Designing a minibinder for an alphaproteobacterial CYTH domain protein

How can a small protein fit a surface that is charged in one place and greasy in the next? The site on this CYTH domain-containing protein from Alphaproteobacteria mixes arginines and lysines with exposed loop backbone, small polar side chains, leucines and proline. Any polar group that a binder covers gives up water and needs a new partner.

Target sequence: MRFEIERKFMVTDDRWREAATGARNLKDGLVGHFARGKVRVRRDEERAWLTVKGGRVDGGISRPEFEYEISPADAEAMLRNVCVGCLIEKTRYCVPHAGLIWEVDVFQGALAGIILAEVELTHEAQVFERPNWAGEEVTADLRFRQSTLLHLYGQSDRPVTLADVLALPRSDP

Starting binder, 74 residues: MSLEEIIEEVLEEYKKSSEGEYSHSEITDIFTKETDNKLLVWIVLGDDDGEFDDYFLLTIKNGKLIKKSFFKGR

Predicted complex (target, then binder):
């Protein structure tokens, strides 16, 4: 068991591309969401994983996470047959900055046009240097949860834009 | 109808629906914003879990609920 601690940021500037060192094409499906966690299947070009994520602990930003590599064949069967809702497709770029690895997600498919960044921390109080391309932090902002983005997509037959998301009322303190 | 009454009705519908059956969800947060004769209200329903909570966005005008969006946690 490990704890996932991450912060999420808007990306409104493409300067991160100059620092990007690698990319993965990810396809995610939600197998189920339960009272105390969720189960997700993910694959990239070569490998696949089953992930169990728990809820945030003690009102903080850390969550317990259990990740297991599975066969790509099993993952594809799960993505096709046992996931709920839309699949999430994105290209995830690895962007090093100041001793941390940032992940810039360029969404594809249903959420094409959305770009978000995340940084994984080793503890909740960690101070880190923000890159010049990272915008406002949206870690706790309901407007930027995947369920909100997919809802916006389902209300129109056009791609969701950042402007569409920002038009929703702010939801964080 | 008051904001409180509107929220209570939304909760009653939620608890009766299949969406509410999986958890013992209670309101953990409410966020409001007034804009141009409208009240916009986020209601967060959860068990202290910030990512897996269900939530609603309500639009209220002249004391009436005119739009309700439901977001199942993912």
């Amino acid at each position: 068991m490990r704890f996932e601690i991450e912060r999420k940021f808007m990306v409104t500037d493409d300067r991160w591309r100059e620092a990007a060192t690698g990319a993965r094409n990810l396809k995610d499906g939600l197998v189920g969401h339960f009272a105390r966690g969720k189960v997700r299947v993910r694959r990239d070009e070569e490998r696949a994983w089953l992930t169990v994520k728990g809820g945030r602990v003690d009102g903080g930003i850390s969550r317990p996470e259990f990740e297991y590599e599975i066969s790509p064949a099993d993952a594809e069967a799960m993505l096709r047959n046992v996931c709920v809702g839309c699949l999430i497709e994105k290209t995830r770029y690895c962007v090093p900055h100041a001793g941390l690895i940032w992940e810039v997600d360029v969404f594809q498919g249903a959420l094409a046009g959305i770009i978000l960044a995340e940084v994984e921390l080793t503890h909740e109080a960690q101070v880190f240097e923000r890159p010049n391309w990272a915008g406002e932090e949206v870690t706790a902002d309901l407007r930027f949860r995947q369920s909100t983005l997919l809802h916006l997509y389902g209300q129109s037959d056009r791609p969701v834009t950042l402007a569409d998301v920002l038009a929703l009322p702010r939801s964080d303190p | 109808m008051s904001l409180e009454e509107i929220i209570e009705e939304v909760l009653e519908e939620y608890k009766k629906s299949s969406e509410g059956e999986y958890s013992h969800s209670e309101i953990t947060d409410i966020f409001t914003k007034e804009t141009d004769n409208k009240l916009l209200v986020w209601i967060v329903l959860g068990d202290d879990d910030g990512e897996f909570d269900d939530y609603f966005l309500l639009t209220i005008k002249n004391g009436k609920l005119i739009k309700k969006s439901f977001f199942k946690g993912r």

Every structure and effect described here is computed rather than measured, and rests on how a structure prediction model rates the interface. Each candidate makes one or more swaps in the current lead, the best design up to that point.

1. What does Glu51Asn/Leu57Met/Arg74Ala do to the starting binder? Its loop residue Glu51 grazes a basic patch, and Leu57, on strand 3, rests on target Pro169. The terminal Arg74 lies against target Leu30, Ser147 and Leu150. Prediction: Computed binding goes down sharply, and no reliable pose emerges. Alanine may be too small at position 74, though any of the swaps could contribute.

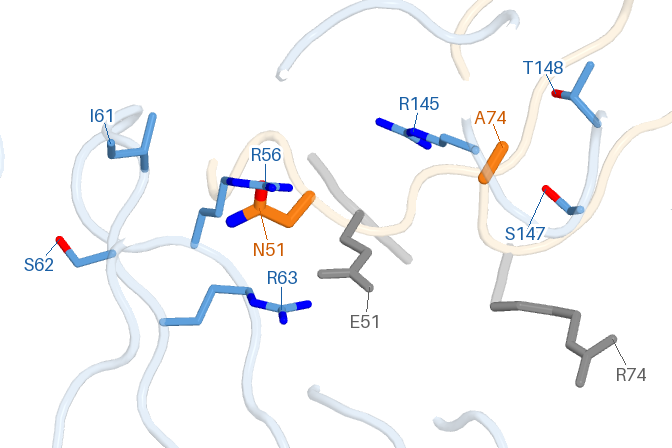
Arg74Ala and Glu51Asn overlaid on the earlier pose near target Arg56, Arg63, Arg145 and Ser147, with old side chains gray, new ones orange and target residues blue. These views use one predicted model apiece and draw its polar contacts as dashes; the text goes by what most predictions agree on, which may be fewer bonds.

2. How does Trp42Leu fare? On the binder's strand 2, Trp42 contacts target Leu142, Pro169 and Ser171 and hydrogen-bonds to the Pro169 backbone. Prediction: The swap is predicted to destabilize the complex severely, leaving the binder's placement uncertain. Leucine has neither the broad face nor the NH of an indole, and both probably matter here.

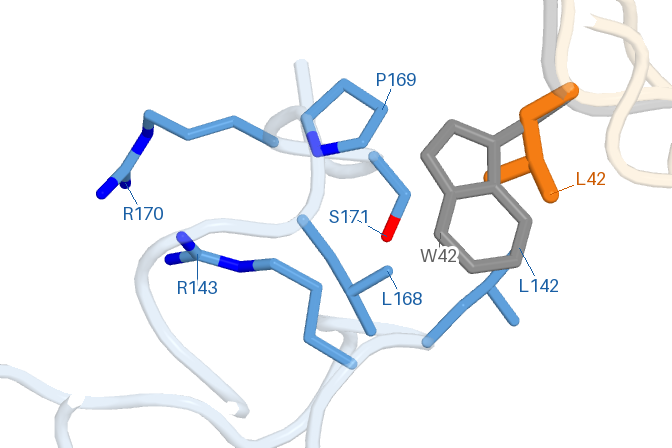
Trp42Leu overlaid on the earlier pose, beside target Leu142, Pro169 and Ser171.

3. What follows from Tyr22Glu/Leu57Phe/Phe70Met? The binder's loop residue Tyr22 covers target Ala35, Leu57 meets target Pro169, and Phe70, on strand 4, brushes target His151. Prediction: The predicted effect is strongly negative. With no trustworthy pose, a lost aromatic ring cannot be told apart from crowding at position 57 as the cause.

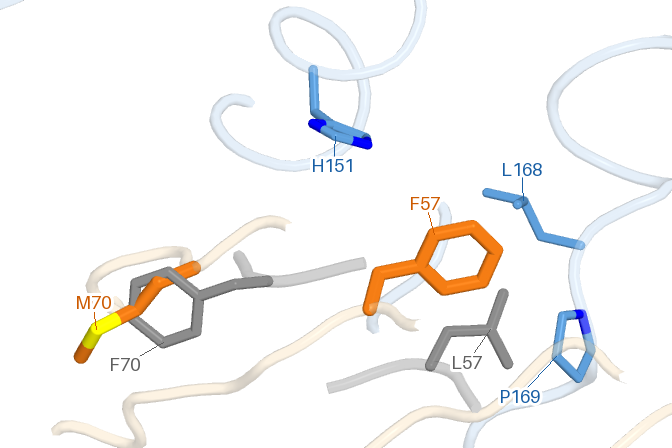
Leu57Phe and Phe70Met with target His151, Leu168 and Pro169.

4. What happens with Asp49Gln/Phe52Gln/Tyr55Glu? In a binder loop, Asp49 skims target Arg56, while Phe52 nestles against target His33, Gly37, Lys38, Gly54 and Gly55. On strand 3, Tyr55 touches target Leu142 and Arg145 and hydrogen-bonds to Ser147 and Thr148. Prediction: This candidate is far less likely to bind, by the model, and finds no settled position. Glycines expose backbone that suits a flat ring, so losing Phe52 is one plausible cause.

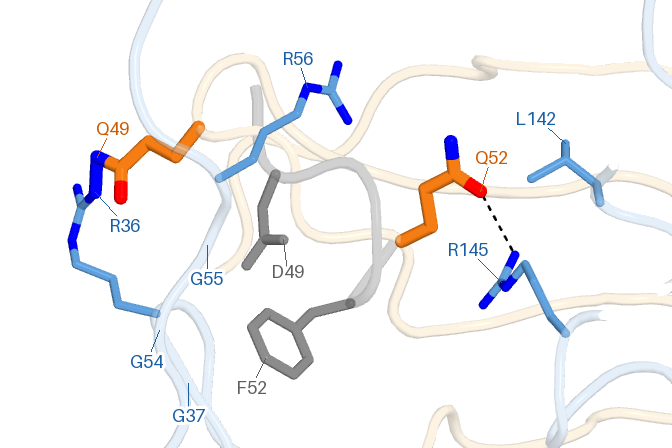
Phe52Gln and Asp49Gln with target Gly37, Gly54, Gly55 and Arg56.

5. Does Glu51Gln/Phe71Gln change the fit? Binder Glu51 lies at the edge of the basic patch, and Phe71, on strand 4, sits against target Ser147, Thr148 and His151. Prediction: Computed binding drops steeply, with no dependable pose. Uncovering that target helix could be responsible, as could removing an acid near arginines.

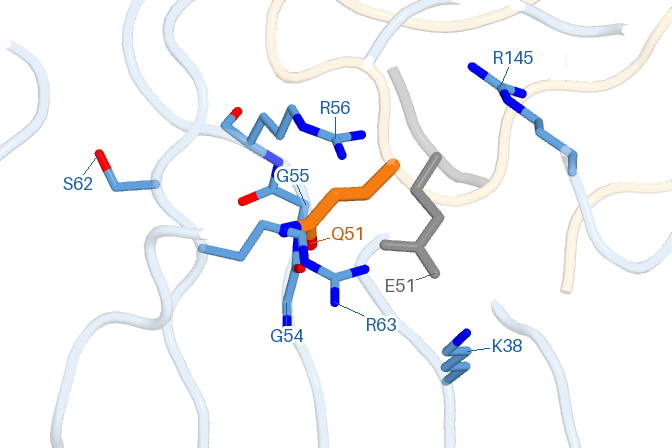
Glu51Gln overlaid on the earlier pose, near target Lys38, Arg56, Arg63 and Arg145.

6. What about Glu51Gln/Phe52Thr/Tyr55Thr? These swaps replace the binder's acid by the basic patch, its ring on the target's glycines and its ring beside target Leu142. Prediction: A large destabilization is predicted, and the model cannot place the binder with confidence. Short, branched threonine may cover too little of the surface under Phe52, but that swap is not isolated.

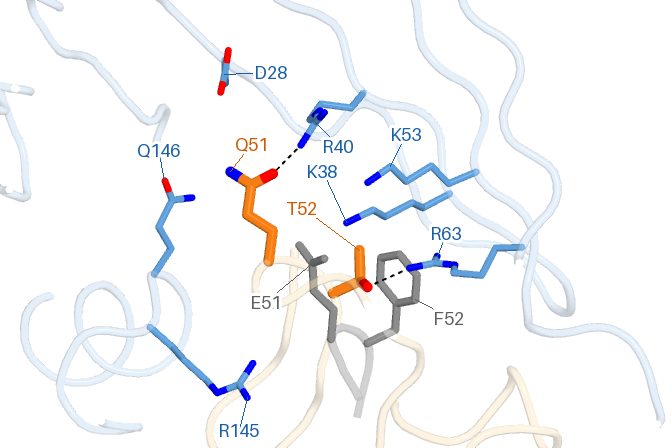
Phe52Thr and Glu51Gln with target Lys38, Lys53, Arg63 and Arg145.

7. How does Tyr22Phe/Leu57Phe/Phe70Ala compare? Binder Tyr22 and Leu57 lean on target Ala35 and Pro169 respectively, and Phe70 only just reaches target His151. Prediction: The effect is again strongly negative, without a clear modelled pose. Leu57Phe is shared with candidate 3, which hints at limited room, although both candidates also alter positions 22 and 70.

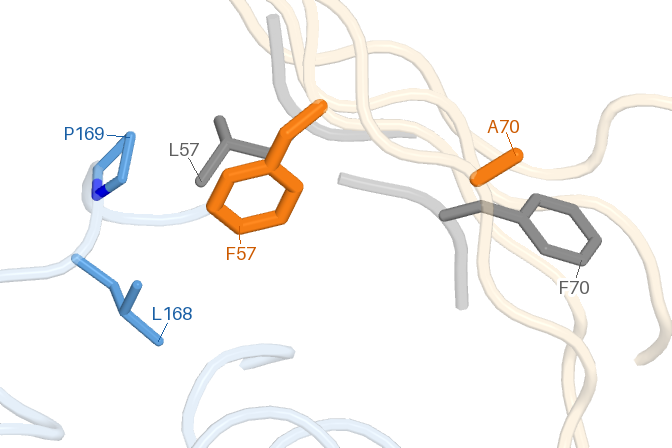
Leu57Phe and Phe70Ala with target Leu168 and Pro169.

8. What does Phe31Leu do alone? Phe31, on the binder's strand 1, lies against target Ser171 and Asp172. Prediction: Computed binding falls a long way, and the pose becomes unreliable. Leucine is still hydrophobic, so reach or shape probably matters along this target loop.

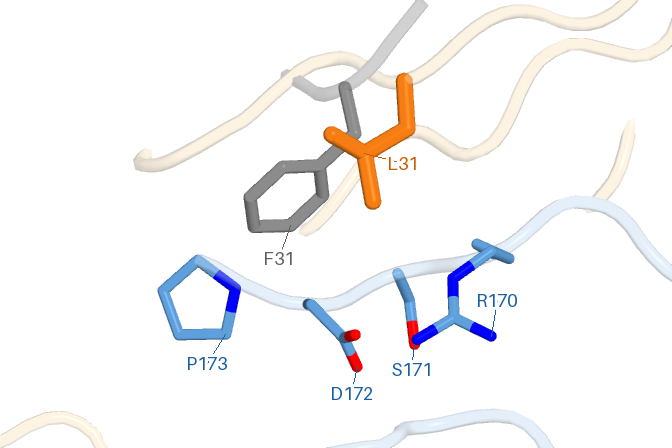
Phe31Leu with target Arg170, Ser171, Asp172 and Pro173.

9. What does Asp53Asn do alone? Asp53, on the binder's strand 3, makes only glancing contact with target Arg145. Prediction: Computed binding goes up greatly, and this becomes the current lead. Asn53 touches Arg145 just as lightly, while binder Arg74 gains contact with target Gln146. These contacts do not explain so large a gain, though removing a charge may ease repulsion within a very acidic stretch of the binder.

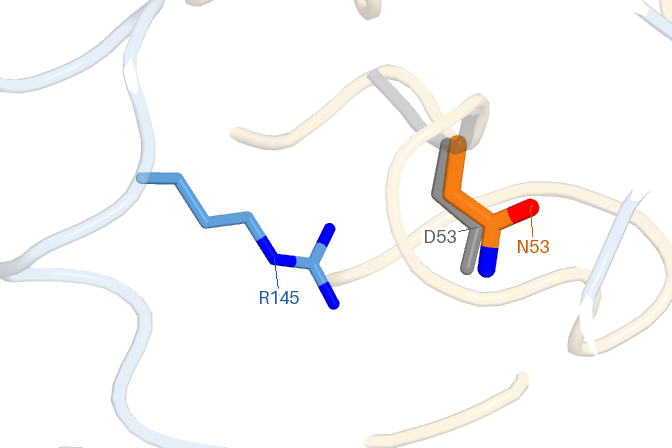
Asp53Asn beside target Arg145.

10. Where does Phe52Tyr/Asn53Leu/Gly73Gln take the current lead? Binder Phe52 sits on the target's glycines, now also reaching Lys53 and Arg63, and Asn53 grazes target Arg145. The backbone of binder Gly73, on strand 4, hydrogen-bonds to target His33. Prediction: By the model, binding is much less likely, and no pose is convincing. Added bulk at 52 or 73 may crowd the site, or leucine may suit its polar surroundings poorly.

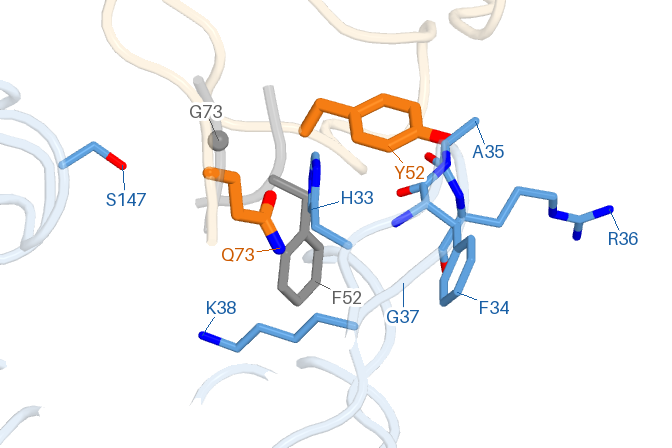
Phe52Tyr and Gly73Gln overlaid on the earlier pose, near target His33, Gly37 and Lys38.

11. What is the effect of Asp54Pro? Binder Asp54, on strand 3, has marginal contact with target His33. Prediction: The predicted effect is large and negative. Pro54 still skims His33, but the binder shifts. Its Asp49 gains a salt bridge to target Lys38 and its Trp42 reaches target Arg170. Meanwhile Trp42 loses its hydrogen bond to target Pro169, and binder Tyr22 and Phe31 leave target Phe34 and Ser171 respectively. Proline, rigid and lacking a backbone NH, probably distorts the strand.

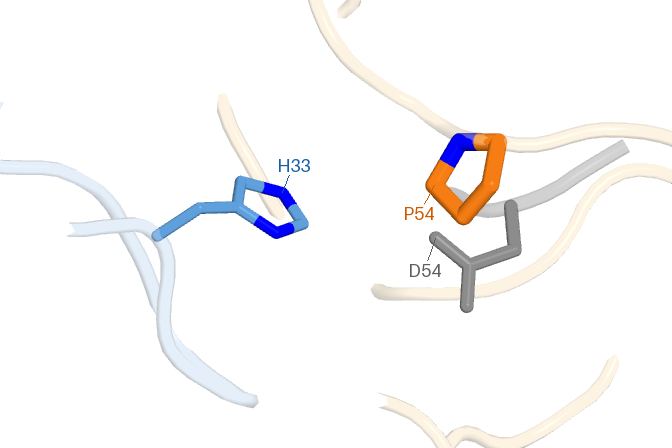
Asp54Pro beside target His33.

12. How does Phe31Met/Glu51Asp/Arg74Tyr perform? In the current lead, Phe31 contacts target Leu142, Ser171 and Pro173, Glu51 forms a salt bridge with target Arg63, and Arg74 lies along target Leu30, Gln146, Ser147 and Leu150. Prediction: Together the swaps are predicted to destabilize the complex greatly. There is no reliable structure to show why, and the result does not rule out any swap individually.

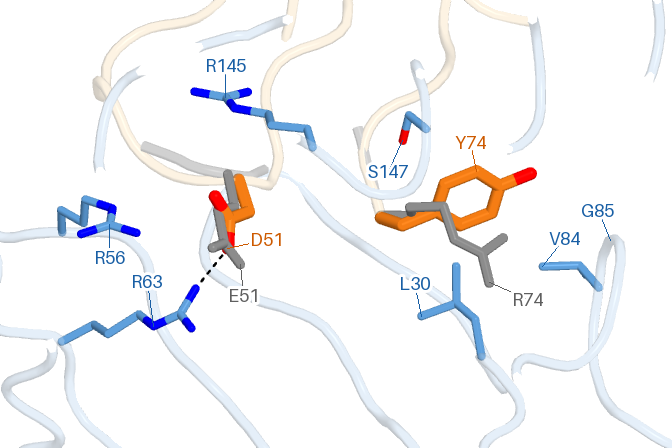
Arg74Tyr and Glu51Asp with target Leu30, Arg56, Arg63, Arg145 and Ser147.

13. What comes of Trp42Met? Binder Trp42 still spans target Leu142, Pro169 and Ser171, with its hydrogen bond to the Pro169 backbone. Prediction: Computed binding goes far down, and the placement is uncertain. Flexible methionine, like leucine before it, seems unable to stand in for the large, flat indole.

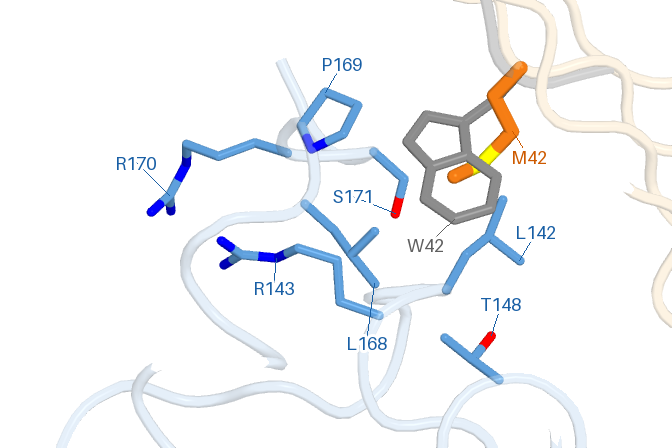
Trp42Met overlaid on the earlier pose, beside target Leu142, Leu168, Pro169 and Ser171.

14. What does Lys33Trp/Tyr55Asn bring? Binder Lys33, on strand 1, rests on target Pro169. Binder Tyr55 meets target Leu142, Arg145 and Ser147 and hydrogen-bonds to Thr148. Prediction: The model finds this candidate much less likely to bind and gives it no firm pose. Tryptophan may be too bulky at 33, or this design may depend on the Tyr55 contacts.

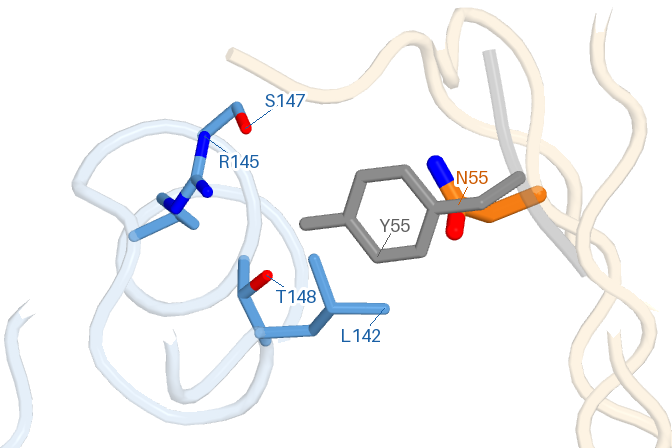
Tyr55Asn with target Leu142, Arg145, Ser147 and Thr148.

15. How does the complex respond to Asp49Thr/Glu51Asp? In the binder's acidic loop, Asp49 touches target Gly55 and Glu51 pairs with target Arg63. Prediction: The swaps are predicted to stabilize the complex, and both join Asp53Asn in the current lead. Thr49 keeps the Gly55 contact, Asp51 forms salt bridges with target Arg63 and Arg145, and binder Arg74 gains a hydrogen bond to target Gln146. The shorter acid may sit better between the arginines, though Thr49 could share the credit.

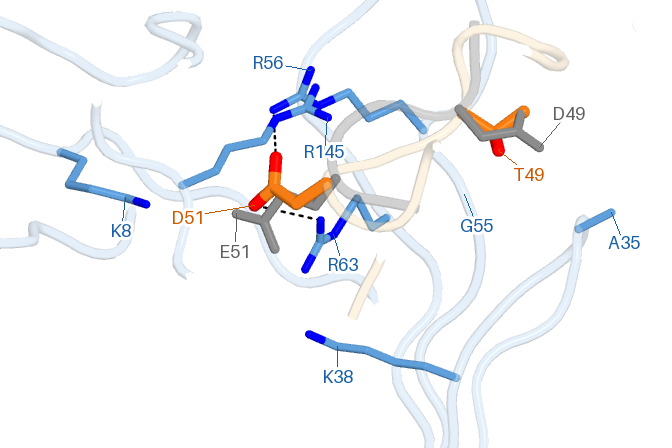
Glu51Asp and Asp49Thr with target Gly55, Arg56, Arg63 and Arg145.

16. What results from Tyr55Asn/Asn62Asp/Arg74Tyr? Binder Tyr55 contacts target Leu142, Arg145, Ser147 and Thr148, while the loop residue Asn62 has no lasting target partner. Binder Arg74 lies on target Gln146, Ser147 and Leu150, with hydrogen bonds to Lys38, Cys86 and Gln146. Prediction: The predicted effect is positive, and all three swaps are carried forward. Asn55 hydrogen-bonds to target Arg145, and Asp62 still lacks a partner. Tyr74 fits against target Leu30, His33, Lys38 and Ser147, its backbone bonding to Lys38 and Ser147. Binder Lys33 gains hydrogen bonds to the backbone of target Leu166 and Ala167. These gains apparently outweigh Trp42 losing its Pro169 hydrogen bond and Ser171 contact, and Asp51 its bridge to Arg63. Tyr55Asn and Arg74Tyr each appeared in an unfavorable candidate, so the accompanying swaps seem to matter.

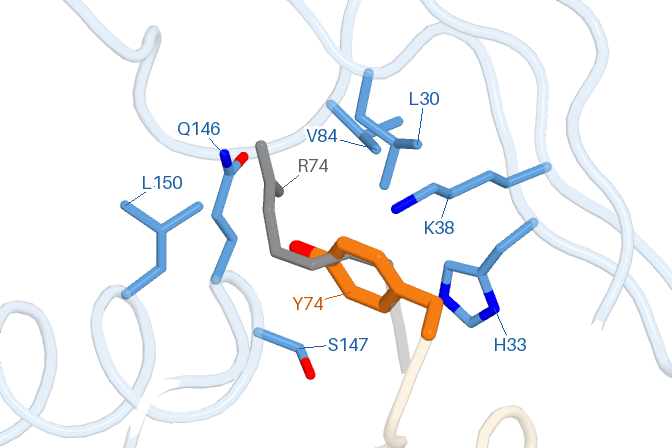
Arg74Tyr with target Leu30, His33, Lys38 and Ser147.

17. How does Phe31Met/Leu40Ile/Val44Ile turn out? Binder Phe31 now lies on target Arg170 and Ser171. On strand 2, Leu40 meets target Pro169 and Val44 brushes target Leu142. Prediction: Computed binding is essentially unchanged, so the current lead stays. Met31 keeps the ring's partners and adds Pro169, Ile40 retains Pro169, and Ile44 settles against Leu142. Binder Asp51 regains its bridge to target Arg63, while Lys33 loses its hydrogen bond to target Ala167. This patch seems to tolerate some hydrophobic exchanges, and methionine may offer reach that leucine lacks at 31.

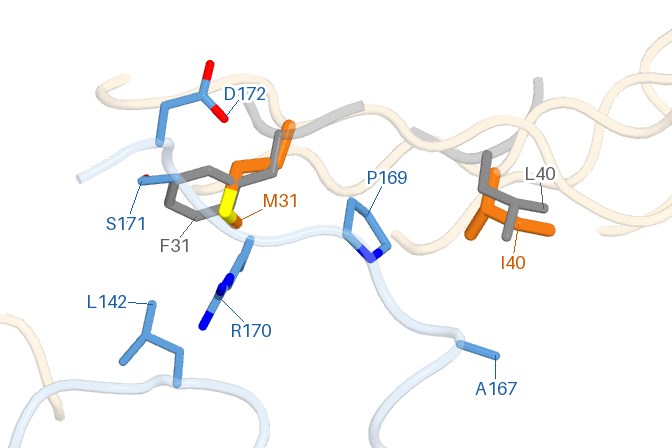
Phe31Met and Leu40Ile with target Leu142, Pro169, Arg170 and Ser171.

18. What happens with Lys67Ser/Tyr74Arg? Binder Lys67, on strand 4, grazes target Gln155, and Tyr74 sits among target Leu30, His33, Lys38 and Ser147. Prediction: Computed binding goes down, and neither swap is kept. Ser67 makes no consistent contact, and Arg74 holds His33 and Ser147 but not Leu30 or Lys38. Binder Phe52 also leaves target Ala35, and Asn55 loses its hydrogen bond to target Arg145. Tyrosine probably fills this corner better, although Lys67Ser may contribute.

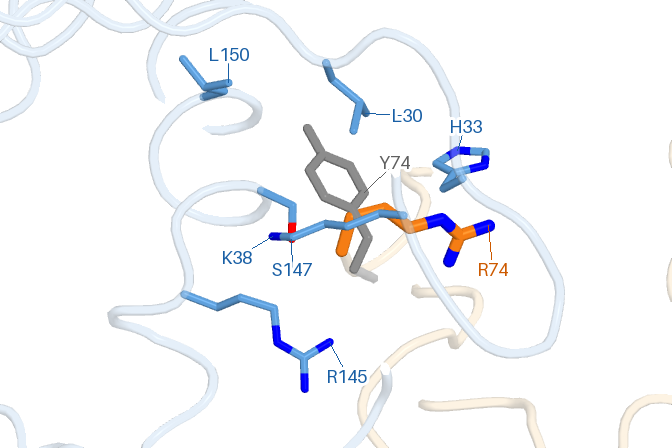
Tyr74Arg with target Leu30, His33, Lys38 and Ser147.

The best design overall is candidate 16, which carries Asp49Thr/Glu51Asp/Asp53Asn/Tyr55Asn/Asn62Asp/Arg74Tyr. Its computed binding is far above that of the starting binder, and its interface is predicted with confidence.

Its sequence: MSLEEIIEEVLEEYKKSSEGEYSHSEITDIFTKETDNKLLVWIVLGDDTGDFNDNFLLTIKDGKLIKKSFFKGY

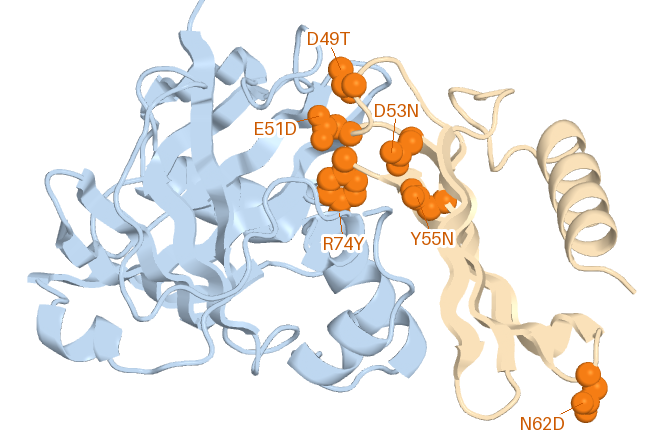
The whole final complex, with the target pale blue, the binder pale orange and side chains that differ from the start as orange spheres.

What does this target want from a binder? The predictions favor broad nonpolar side chains around a polar loop. The clearest case is tryptophan at binder position 42, against target Leu142, Leu168 and Pro169. Nearby, position 31 suits phenylalanine, with methionine tolerated in one combination, while aliphatic residues at 40 and 57 and lysine at 33 meet the same stretch of the target. Binder Phe52 on the target's glycines, Phe71 on the helix bearing Thr148 and His151, Tyr22 by target Ala35 and Tyr74 by target Leu30 and His33 also look worth keeping, though none was swapped alone.

Facing the target's arginines, the predictions favor well-placed short polar groups over sheer negative charge. In the best design, binder Asp51 pairs with target Arg56, and Asn53 and Asn55 hydrogen-bond to target Arg145. Only Asp53Asn shows its predicted benefit in isolation.

The predictions argue against leucine or methionine at binder position 42, leucine at 31 and proline at 54. With less certainty, they also disfavor phenylalanine at 57, a neutral amide at 51 and replacing the rings at 52 or 71.